# Reshaping a nanobody against a TetR-type protein

We began with a nanobody resting all three of its binding loops on a largely hydrophobic, helical face of an HTH tetR-type domain-containing protein from Actinomycetes. Every structure and binding effect here was inferred by computation, and none was observed.

Target: MARRRGWNGAPPASDEEASRRIVDTAVRLIAETGSDVSLAQVAASLGVIRQTVYRYYPTADALMRAAAIASVDGFLDRLTEAVRGMRDPAEAMAEAVMFTLRDVVRTPHLGILIAQPYAHTHPENLTSEEAQVFGVRMLERFDVDWAEYGFADESARHDLVEFLLRVLLSFFVAPNVPSRSDDELKSFIKRWVGGAILAQKR

Starting nanobody: DVQLVESGGGLVQPGGSLRLSCAASESISKYFLMAWYRQGPGEQRELVAVISNFGFTNYADSVKGRFTISRDNAKNMVYLLMSNLRPEDTAVYYCNRVFYGPWGQGTQVTVSS

In silico complex, binder last:
Amino acid sequence: MARRRGWNGAPPASDEEASRRIVDTAVRLIAETGSDVSLAQVAASLGVIRQTVYRYYPTADALMRAAAIASVDGFLDRLTEAVRGMRDPAEAMAEAVMFTLRDVVRTPHLGILIAQPYAHTHPENLTSEEAQVFGVRMLERFDVDWAEYGFADESARHDLVEFLLRVLLSFFVAPNVPSRSDDELKSFIKRWVGGAILAQKR
Amino acid sequence: DVQLVESGGGLVQPGGSLRLSCAASESISKYFLMAWYRQGPGEQRELVAVISNFGFTNYADSVKGRFTISRDNAKNMVYLLMSNLRPEDTAVYYCNRVFYGPWGQGTQVTVSS
């Protein structure tokens, strides 16, 4: 006898669960193939028709973006470990930027969110509400007391996040010329980006 | 969108070397990540190597130490230098910007005695 096919026999209890399972499936398929996925591939994996997936994610681009955002927690966990115990904001931020530049080649689907060709065609996504929320979550993972350094106000933290996103974008789109070693690049970031952060302390 | 043409494949003996090339129809400097993928007979396409504009790289464990990815943004070229080739490296090789775009025809690499 044929099994019930919707959601492989385990329909979600809510729209929120359905949406999450669609995105989690996309992330898994991306990790397996190393490339983007279609709405049809995700639907087939979930045992639903394509229109069910479309209800939540009307384009492949929307689903790919959601998959990149959903991968953020893993990145933030790795970042947290990389900056653990660093209480100086200039040192911590230099380490975080270096970590991010290395980690995006290890987790390439995050590049969709930050700097890849989608950002070129949709630059508004680089200063989006999602990017701002991500940046604030990133700051919260540091062992830095941001209030002590002039970032007690929510608006001050949002300004810092915007500044950092614009700096990080420049490192994504422009090559390393003149070439700097990793240590030289970290020192450069600490001096200029770290210096700007420390200057906000009153 | 960008058009990508892979070349440089061929038949080679185990332990041999090949250099794959990827010519792009537009500037690749705006793509932070470029990559090589491969698809063996009856297999899913897998990511082989990634390179950023900054020159950071990452490799699949199966090719680490034997393959080298590079890019020349001025010439709109991406390269894969493959050395010490093994029969399991037999596949169609594709270059692409990471996570988007149509695939080219690829270039066949066959490692056989």

Numbering is sequential along each chain, without an antibody scheme. The binder's CDR1 reached target Val104 and Phe172, its CDR2 covered target Leu101 and Val105, and its CDR3 lay against target Pro108 and Ile112. Every swap was made in the binder, on the running best.

## 1. p.Ser52Met and p.Val98Ile

Ser52 grazed target Val105, while Val98 met target Pro108 and bonded to Gln116 through its backbone. The pair was predicted to weaken binding. Methionine reached target Leu101, Val104 and Phe172, but the Gln116 bond vanished, as did binder Asn53's bond to target Val173. Extra bulk may have displaced the loops.

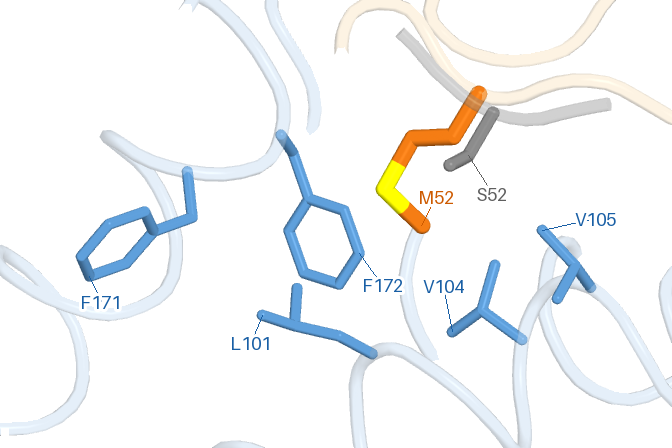
Here is p.Ser52Met near target Leu101, Val105 and Phe172, with the old side chain gray, the new orange and the target blue. In every panel, a dashed line is a polar contact in that particular model; some don't hold up in repeat predictions, and the text doesn't count them.

## 2. p.Phe32Asn and p.Phe56Tyr

Phe32 touched target Val104, Ala115 and Phe172; Phe56 lay across target Leu101, Arg102 and Val105. These swaps were predicted to strengthen binding and were carried forward. Asn32 retained only Phe172. Tyr56 kept the ring's contacts and hydrogen-bonded to target Asp182, a plausible benefit, though the two swaps shared the credit.

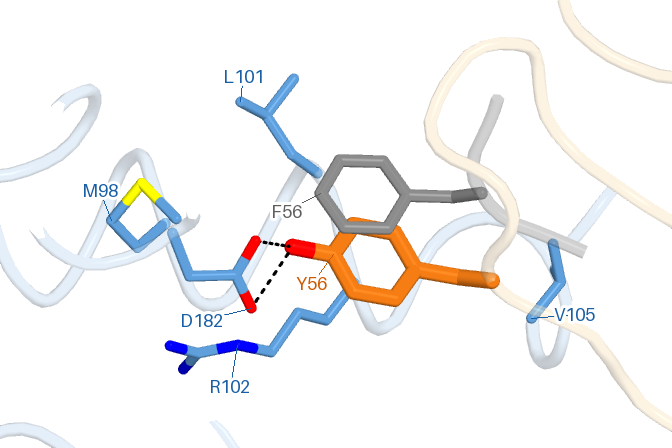
The p.Phe56Tyr swap appears with target Leu101, Arg102, Val105 and Asp182.

## 3. p.Phe54Leu and p.Asn58Asp

Phe54 rested on target Leu101, Phe171 and Leu185, and Asn58 on target Val105 and Arg106. Predicted binding hardly moved, so the running best stayed. Leu54 held only Leu101 and Asp58 only Val105, suggesting the other contacts were dispensable.

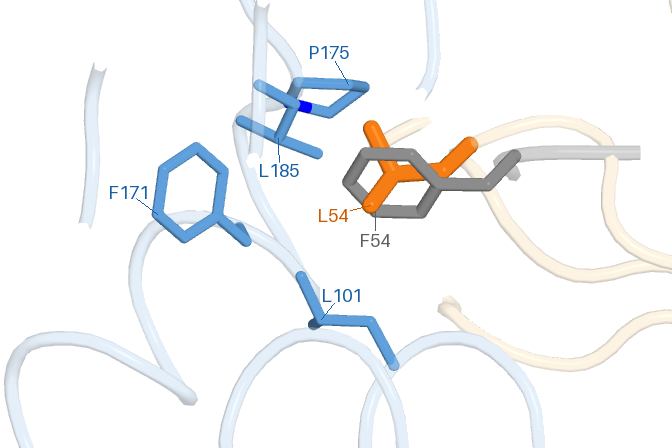
Target Leu101, Phe171 and Leu185 frame p.Phe54Leu.

## 4. p.Ser52Phe and p.Asn58Asp

Again, Ser52 brushed target Val105 and Asn58 met Val105 and Arg106. This combination was predicted to weaken binding greatly. Phe52 reached target Leu101, Val105 and Phe172, and Asp58 formed a salt bridge with Arg106, but the binder shifted and its Leu33 and Tyr37 lost hydrogen bonds. Since Asp58 had just been tolerated, I would suspect the bulky ring.

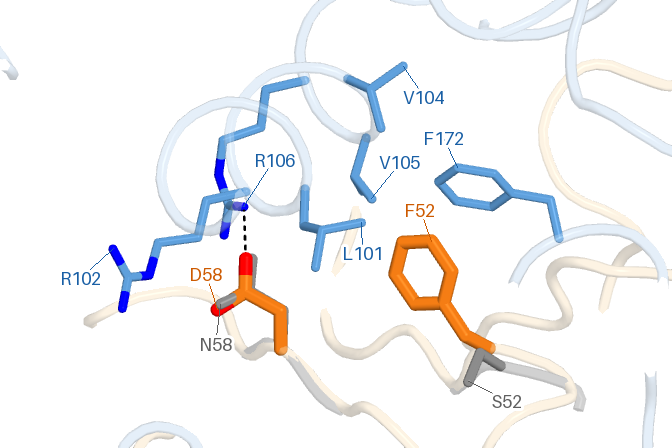
With the old binder laid onto the new pose, p.Asn58Asp and p.Ser52Phe appear near target Val105, Arg106 and Phe172.

## 5. p.Leu33Asn, p.Ser52Thr and p.Asn58Trp

Leu33 sat against target Val104, its backbone bonded to Gln116; Ser52 and Asn58 both bordered target Val105. The trio was predicted to weaken binding severely. No reliable placement emerged, so we could only guess that a polar residue at 33 suited this greasy patch poorly.

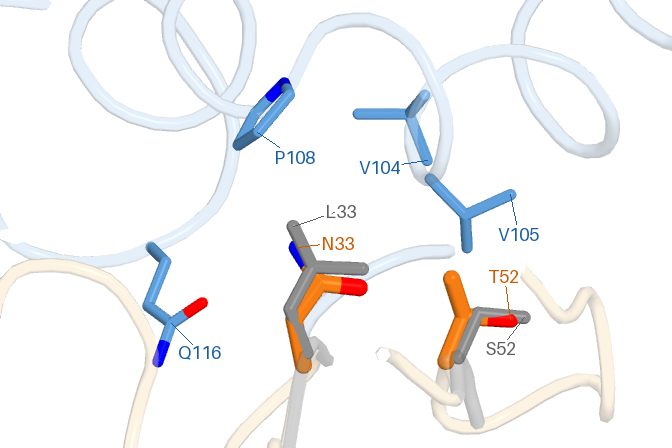
Overlaid on the earlier pose, p.Leu33Asn and p.Ser52Thr appear beside target Val104 and Val105.

## 6. p.Lys30His, p.Tyr31Glu and p.Leu33Arg

Lys30 skimmed target Val173, Tyr31 skimmed target Gln116, and Leu33 leaned on target Val104. Much weaker binding was predicted. His30 stayed peripheral and Glu31 found no steady partner. Arg33 bonded to the target backbone at Val104 and Pro108, perhaps too little compensation for placing charge among hydrophobic residues.

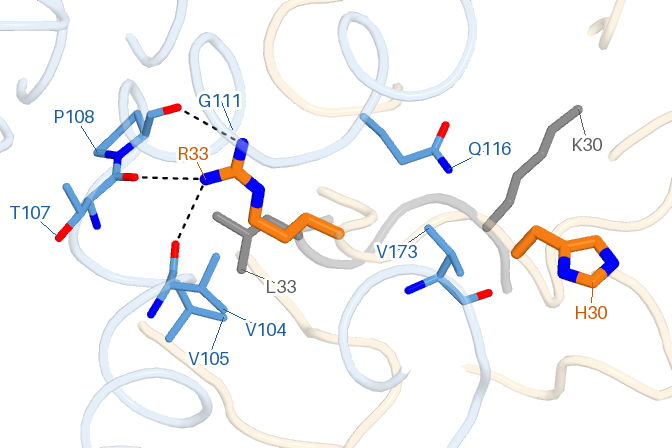
Target Val104, Pro108 and Val173 accompany p.Leu33Arg and p.Lys30His.

## 7. p.Leu33Phe and p.Phe54His

Leu33 contacted target Val104, and Phe54 target Leu101, Phe171 and Leu185. Together the swaps were predicted to weaken binding sharply. The pose became uncertain. Phenylalanine is hydrophobic too, so shape may have mattered at 33, though histidine could equally have been responsible.

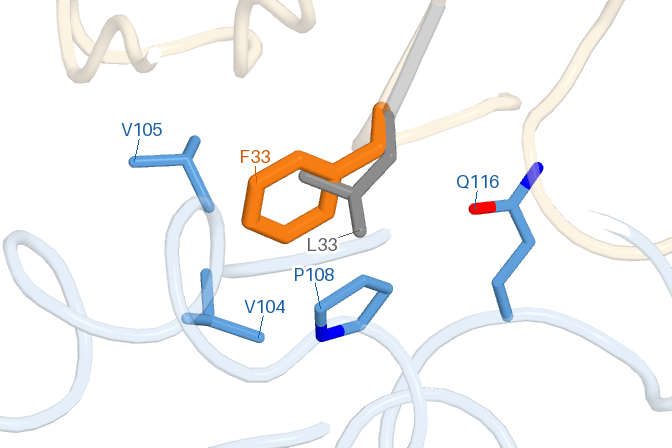
The p.Leu33Phe swap is superimposed on the earlier pose near target Val104 and Pro108.

## 8. p.Tyr56Phe and p.Val98Pro

Tyr56 bonded to target Asp182, while Val98 lightly touched target Gly34, Pro108 and Gln116. The prediction was for weaker binding. Pro98 just brushed Pro108, and Phe56 kept its other contacts but lost Asp182, consistent with a useful role for tyrosine's hydroxyl.

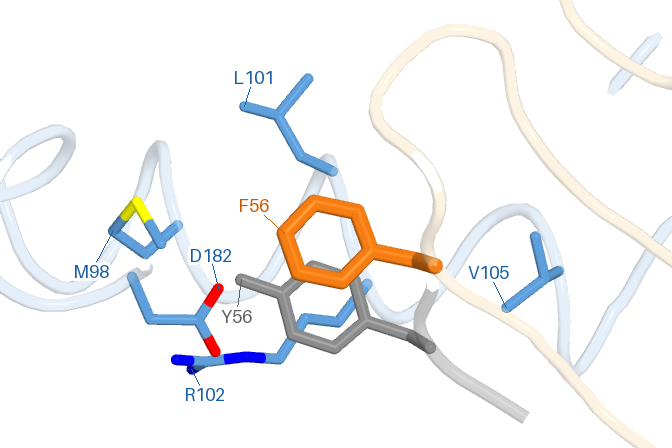
This view shows p.Tyr56Phe with target Arg102, Val105 and Asp182.

## 9. p.Tyr31Leu and p.Phe54Lys

Tyr31 had slight contact with target Gln116; Phe54 nestled against target Leu101, Phe171 and Leu185. These swaps were predicted to weaken binding markedly. Without a trustworthy complex, the cause stayed open, although lysine's charge would be costly to bury there.

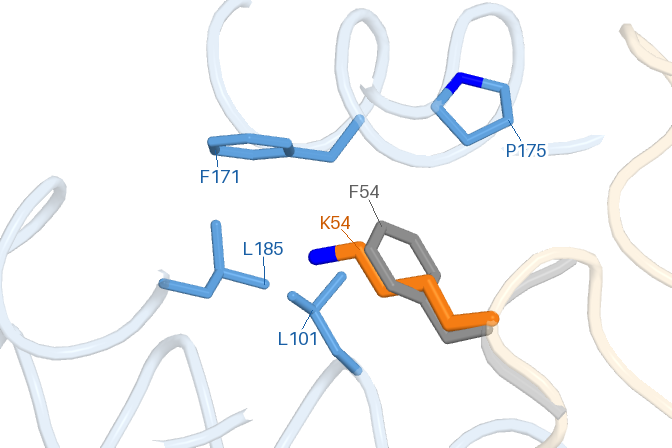
Placed on the earlier pose, p.Phe54Lys appears among target Leu101, Phe171 and Leu185.

## 10. p.Phe54Gln, p.Val98Pro and p.Phe99Gly

Phe54 occupied that same patch, Val98 skirted target Pro108, and Phe99 spread widely, from target Ile30 and Gly34 to His109 and Ile112. The set was predicted to strengthen binding and became the running best. Gln54 hydrogen-bonded to target Phe171's backbone, Pro98 settled against Pro108, and Gly99 touched little. Removing the ring perhaps let proline seat itself, but no swap was isolated.

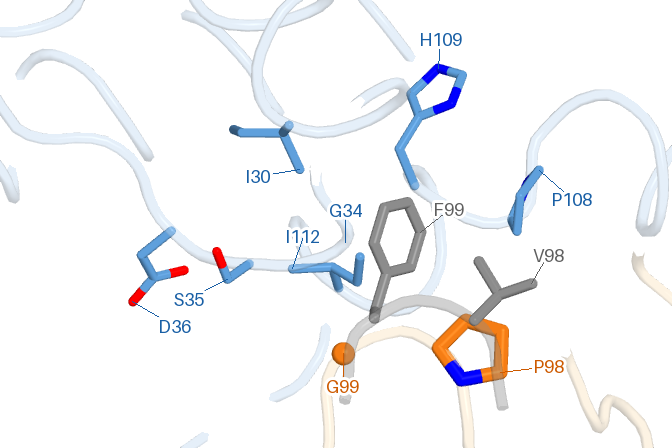
Target Gly34, Pro108 and Ile112 surround p.Phe99Gly and p.Val98Pro.

## 11. p.Tyr31Arg, p.Val50Ser and p.Asn53Ser

Tyr31 now lacked a steady partner, Val50 met target Val105, and Asn53 bonded to target Phe172's backbone while touching Pro175. A large weakening of binding was predicted. No dependable pose remained; serine at 50 may have offered Val105 too little hydrophobic surface.

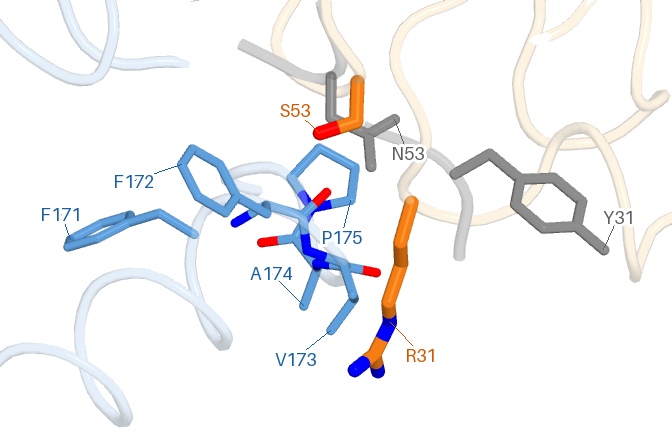
Mapped onto the earlier pose, p.Asn53Ser and p.Tyr31Arg are shown with target Phe172 and Pro175.

## 12. p.Asn53Gln and p.Tyr56Arg

Asn53 and Tyr56 hydrogen-bonded to target Phe172 and Asp182, respectively. Replacing both was predicted to weaken binding substantially. The binder could not be placed with confidence. Possibly glutamine overreached, or arginine was repelled by target Arg102.

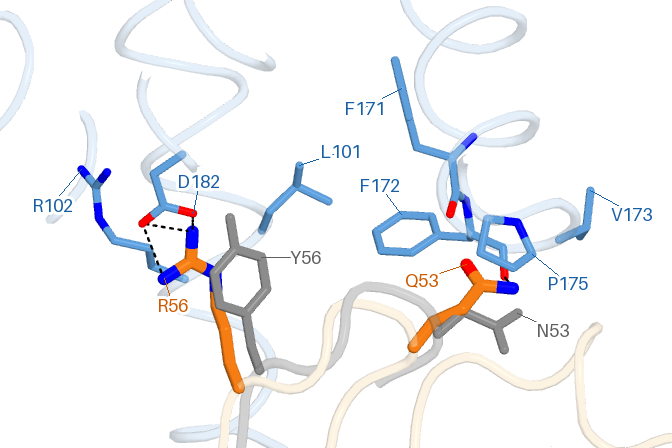
Here p.Tyr56Arg and p.Asn53Gln are drawn with target Arg102, Phe172 and Asp182.

## 13. p.Ser29Tyr, p.Asn53Ser and p.Tyr56Ile

Ser29 hovered near target Phe172, Val173 and Pro175, while Asn53 and Tyr56 held the bonds we just saw. Binding was predicted to weaken greatly. Tyr29 met Pro175 and Ser53 bonded to the target backbone at Phe171 and Phe172. Ile56, however, lost target Asp182, a likely contributor.

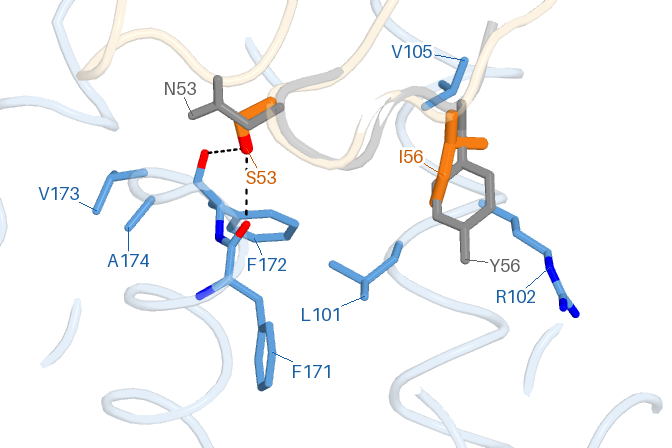
Target Arg102, Val105, Phe171 and Phe172 flank p.Tyr56Ile and p.Asn53Ser.

## 14. p.Lys30Ile and p.Asn53Tyr

Lys30 grazed target Val173, and Asn53 engaged target Phe172 and Pro175. This step was predicted to weaken binding. Ile30 remained marginal, while Tyr53 kept Pro175 but gave up the Phe172 backbone bond, probably the more important change.

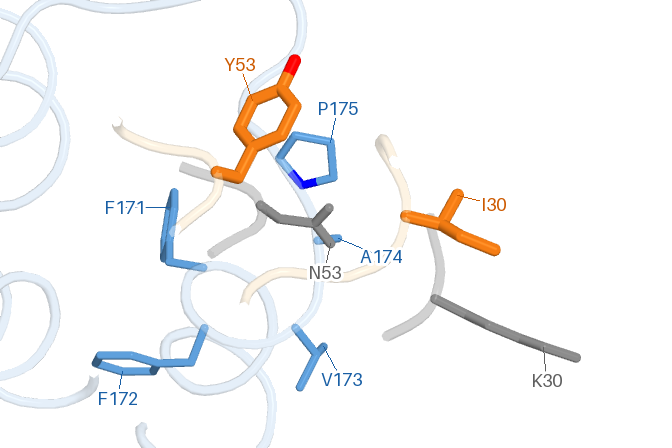
The swaps p.Asn53Tyr and p.Lys30Ile appear near target Phe172, Val173 and Pro175.

## 15. p.Val50Ile and p.Gly101Ser

Val50 touched target Val105; Gly101 had no consistent contact. The pair was predicted to strengthen binding, and both were carried forward. Ile50 spanned target Val105 and Pro108, while Ser101 still had no steady partner. Isoleucine's extra carbon plausibly filled a hydrophobic gap.

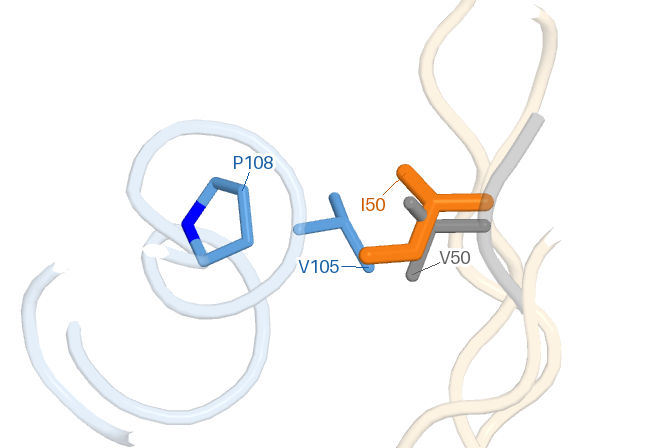
Target Val105 and Pro108 are shown with p.Val50Ile.

## 16. p.Ser29Gly and p.Ile50Tyr

Ser29 skirted the target around Val173, and Ile50 bridged target Val105 and Pro108. Far weaker binding was predicted. Gly29 stayed peripheral. Tyr50 kept both contacts and bonded to target Gly34's backbone, but binder Tyr37, Gln44 and Arg45 all lost target Thr33. The ring may have pried the framework away.

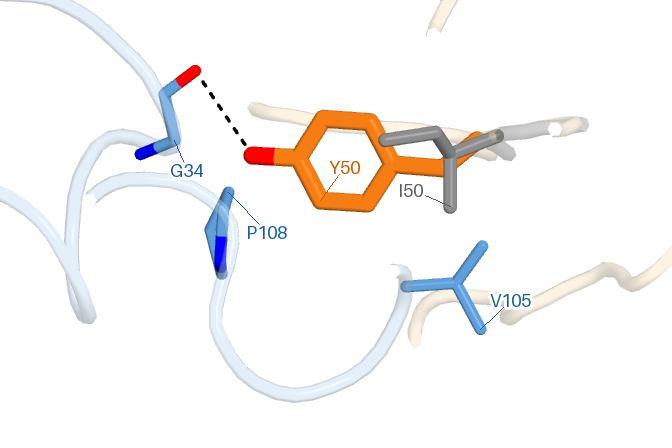
This close-up shows p.Ile50Tyr with target Gly34, Val105 and Pro108.

## 17. p.Ile50Asn and p.Ser52Asp

Ile50 covered target Val105 and Pro108, with Ser52 at Val105's edge. The swaps were predicted to weaken binding heavily. No convincing arrangement resulted, perhaps because an amide and an acid would shed water against a surface offering little in return.

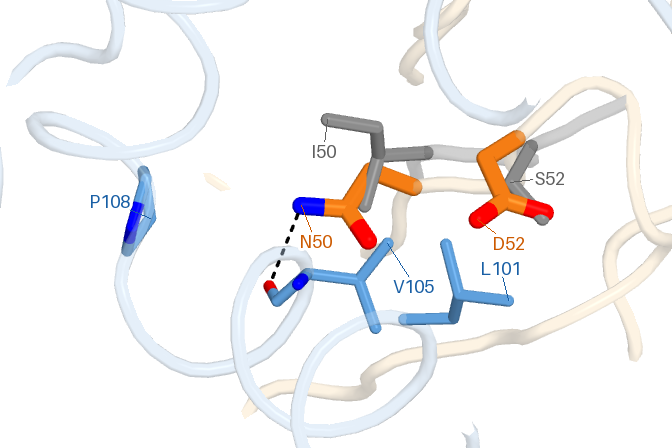
Target Leu101, Val105 and Pro108 accompany p.Ile50Asn and p.Ser52Asp.

## 18. p.Ile50Pro, p.Pro98Lys and p.Tyr100His

Ile50 and Pro98 both pressed on target Pro108, Pro98 also met target Ile112, and Tyr100 brushed target Gly34. This set was predicted to weaken binding steeply. His100 bonded to target Asp36, but Pro50 and Lys98 both lost Pro108, and the framework left target Thr33. Those losses probably outweighed the new bond.

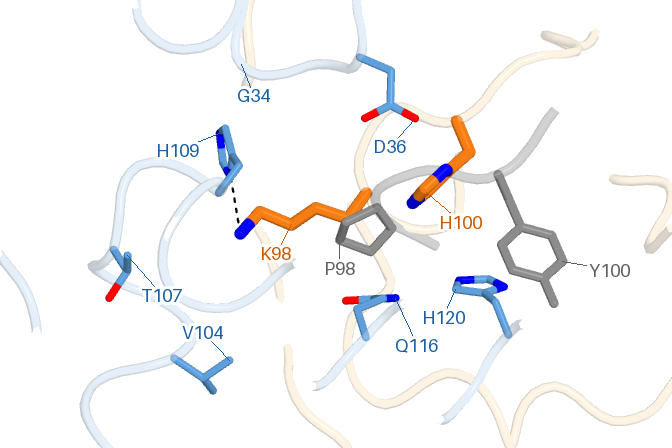
Here p.Pro98Lys and p.Tyr100His appear with target Asp36, Val104 and Gln116.

## What this target wants

The overall best came from step 15 and kept the swaps of steps 2 and 10. It had a confidently modelled interface and was predicted to bind far more strongly than the start.

Final nanobody: DVQLVESGGGLVQPGGSLRLSCAASESISKYNLMAWYRQGPGEQRELVAIISNQGYTNYADSVKGRFTISRDNAKNMVYLLMSNLRPEDTAVYYCNRPGYSPWGQGTQVTVSS

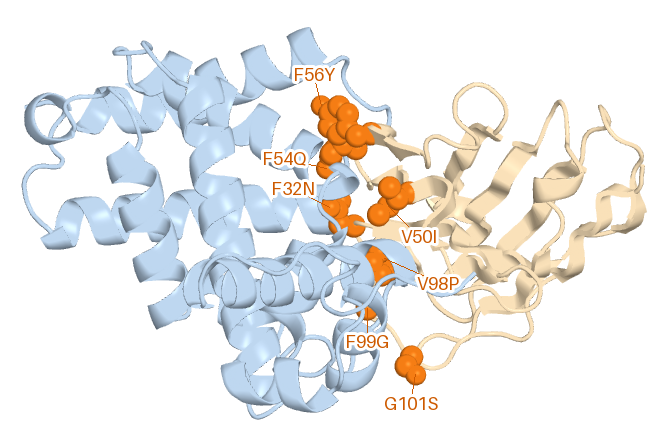
The whole final complex shows the target pale blue, the binder pale orange and side chains differing from the start as orange spheres.

Most swaps came in groups, so the advice for single positions is inferred. The predictions favor medium-sized hydrophobic side chains at the centre: binder Leu33 on target Val104, Ile50 across Val105 and Pro108, and Pro98, paired with Gly99, against Pro108 and Ile112.

Around that centre they favor well-placed hydrogen bonds: binder Asn53 and Gln54 to the target backbone at Phe172 and Phe171, and Tyr56 to Asp182, its ring lying over Leu101 and Arg102. The framework contributes too, with binder Tyr37, Gln44, Arg45 and Leu47 along target Glu32 to Ser35.

The predictions argue against enlarging binder Ser52, placing rings or polar groups at 33 or 50, and giving up Tyr56. Above all, they disfavor a new contact that costs the existing ones nearby.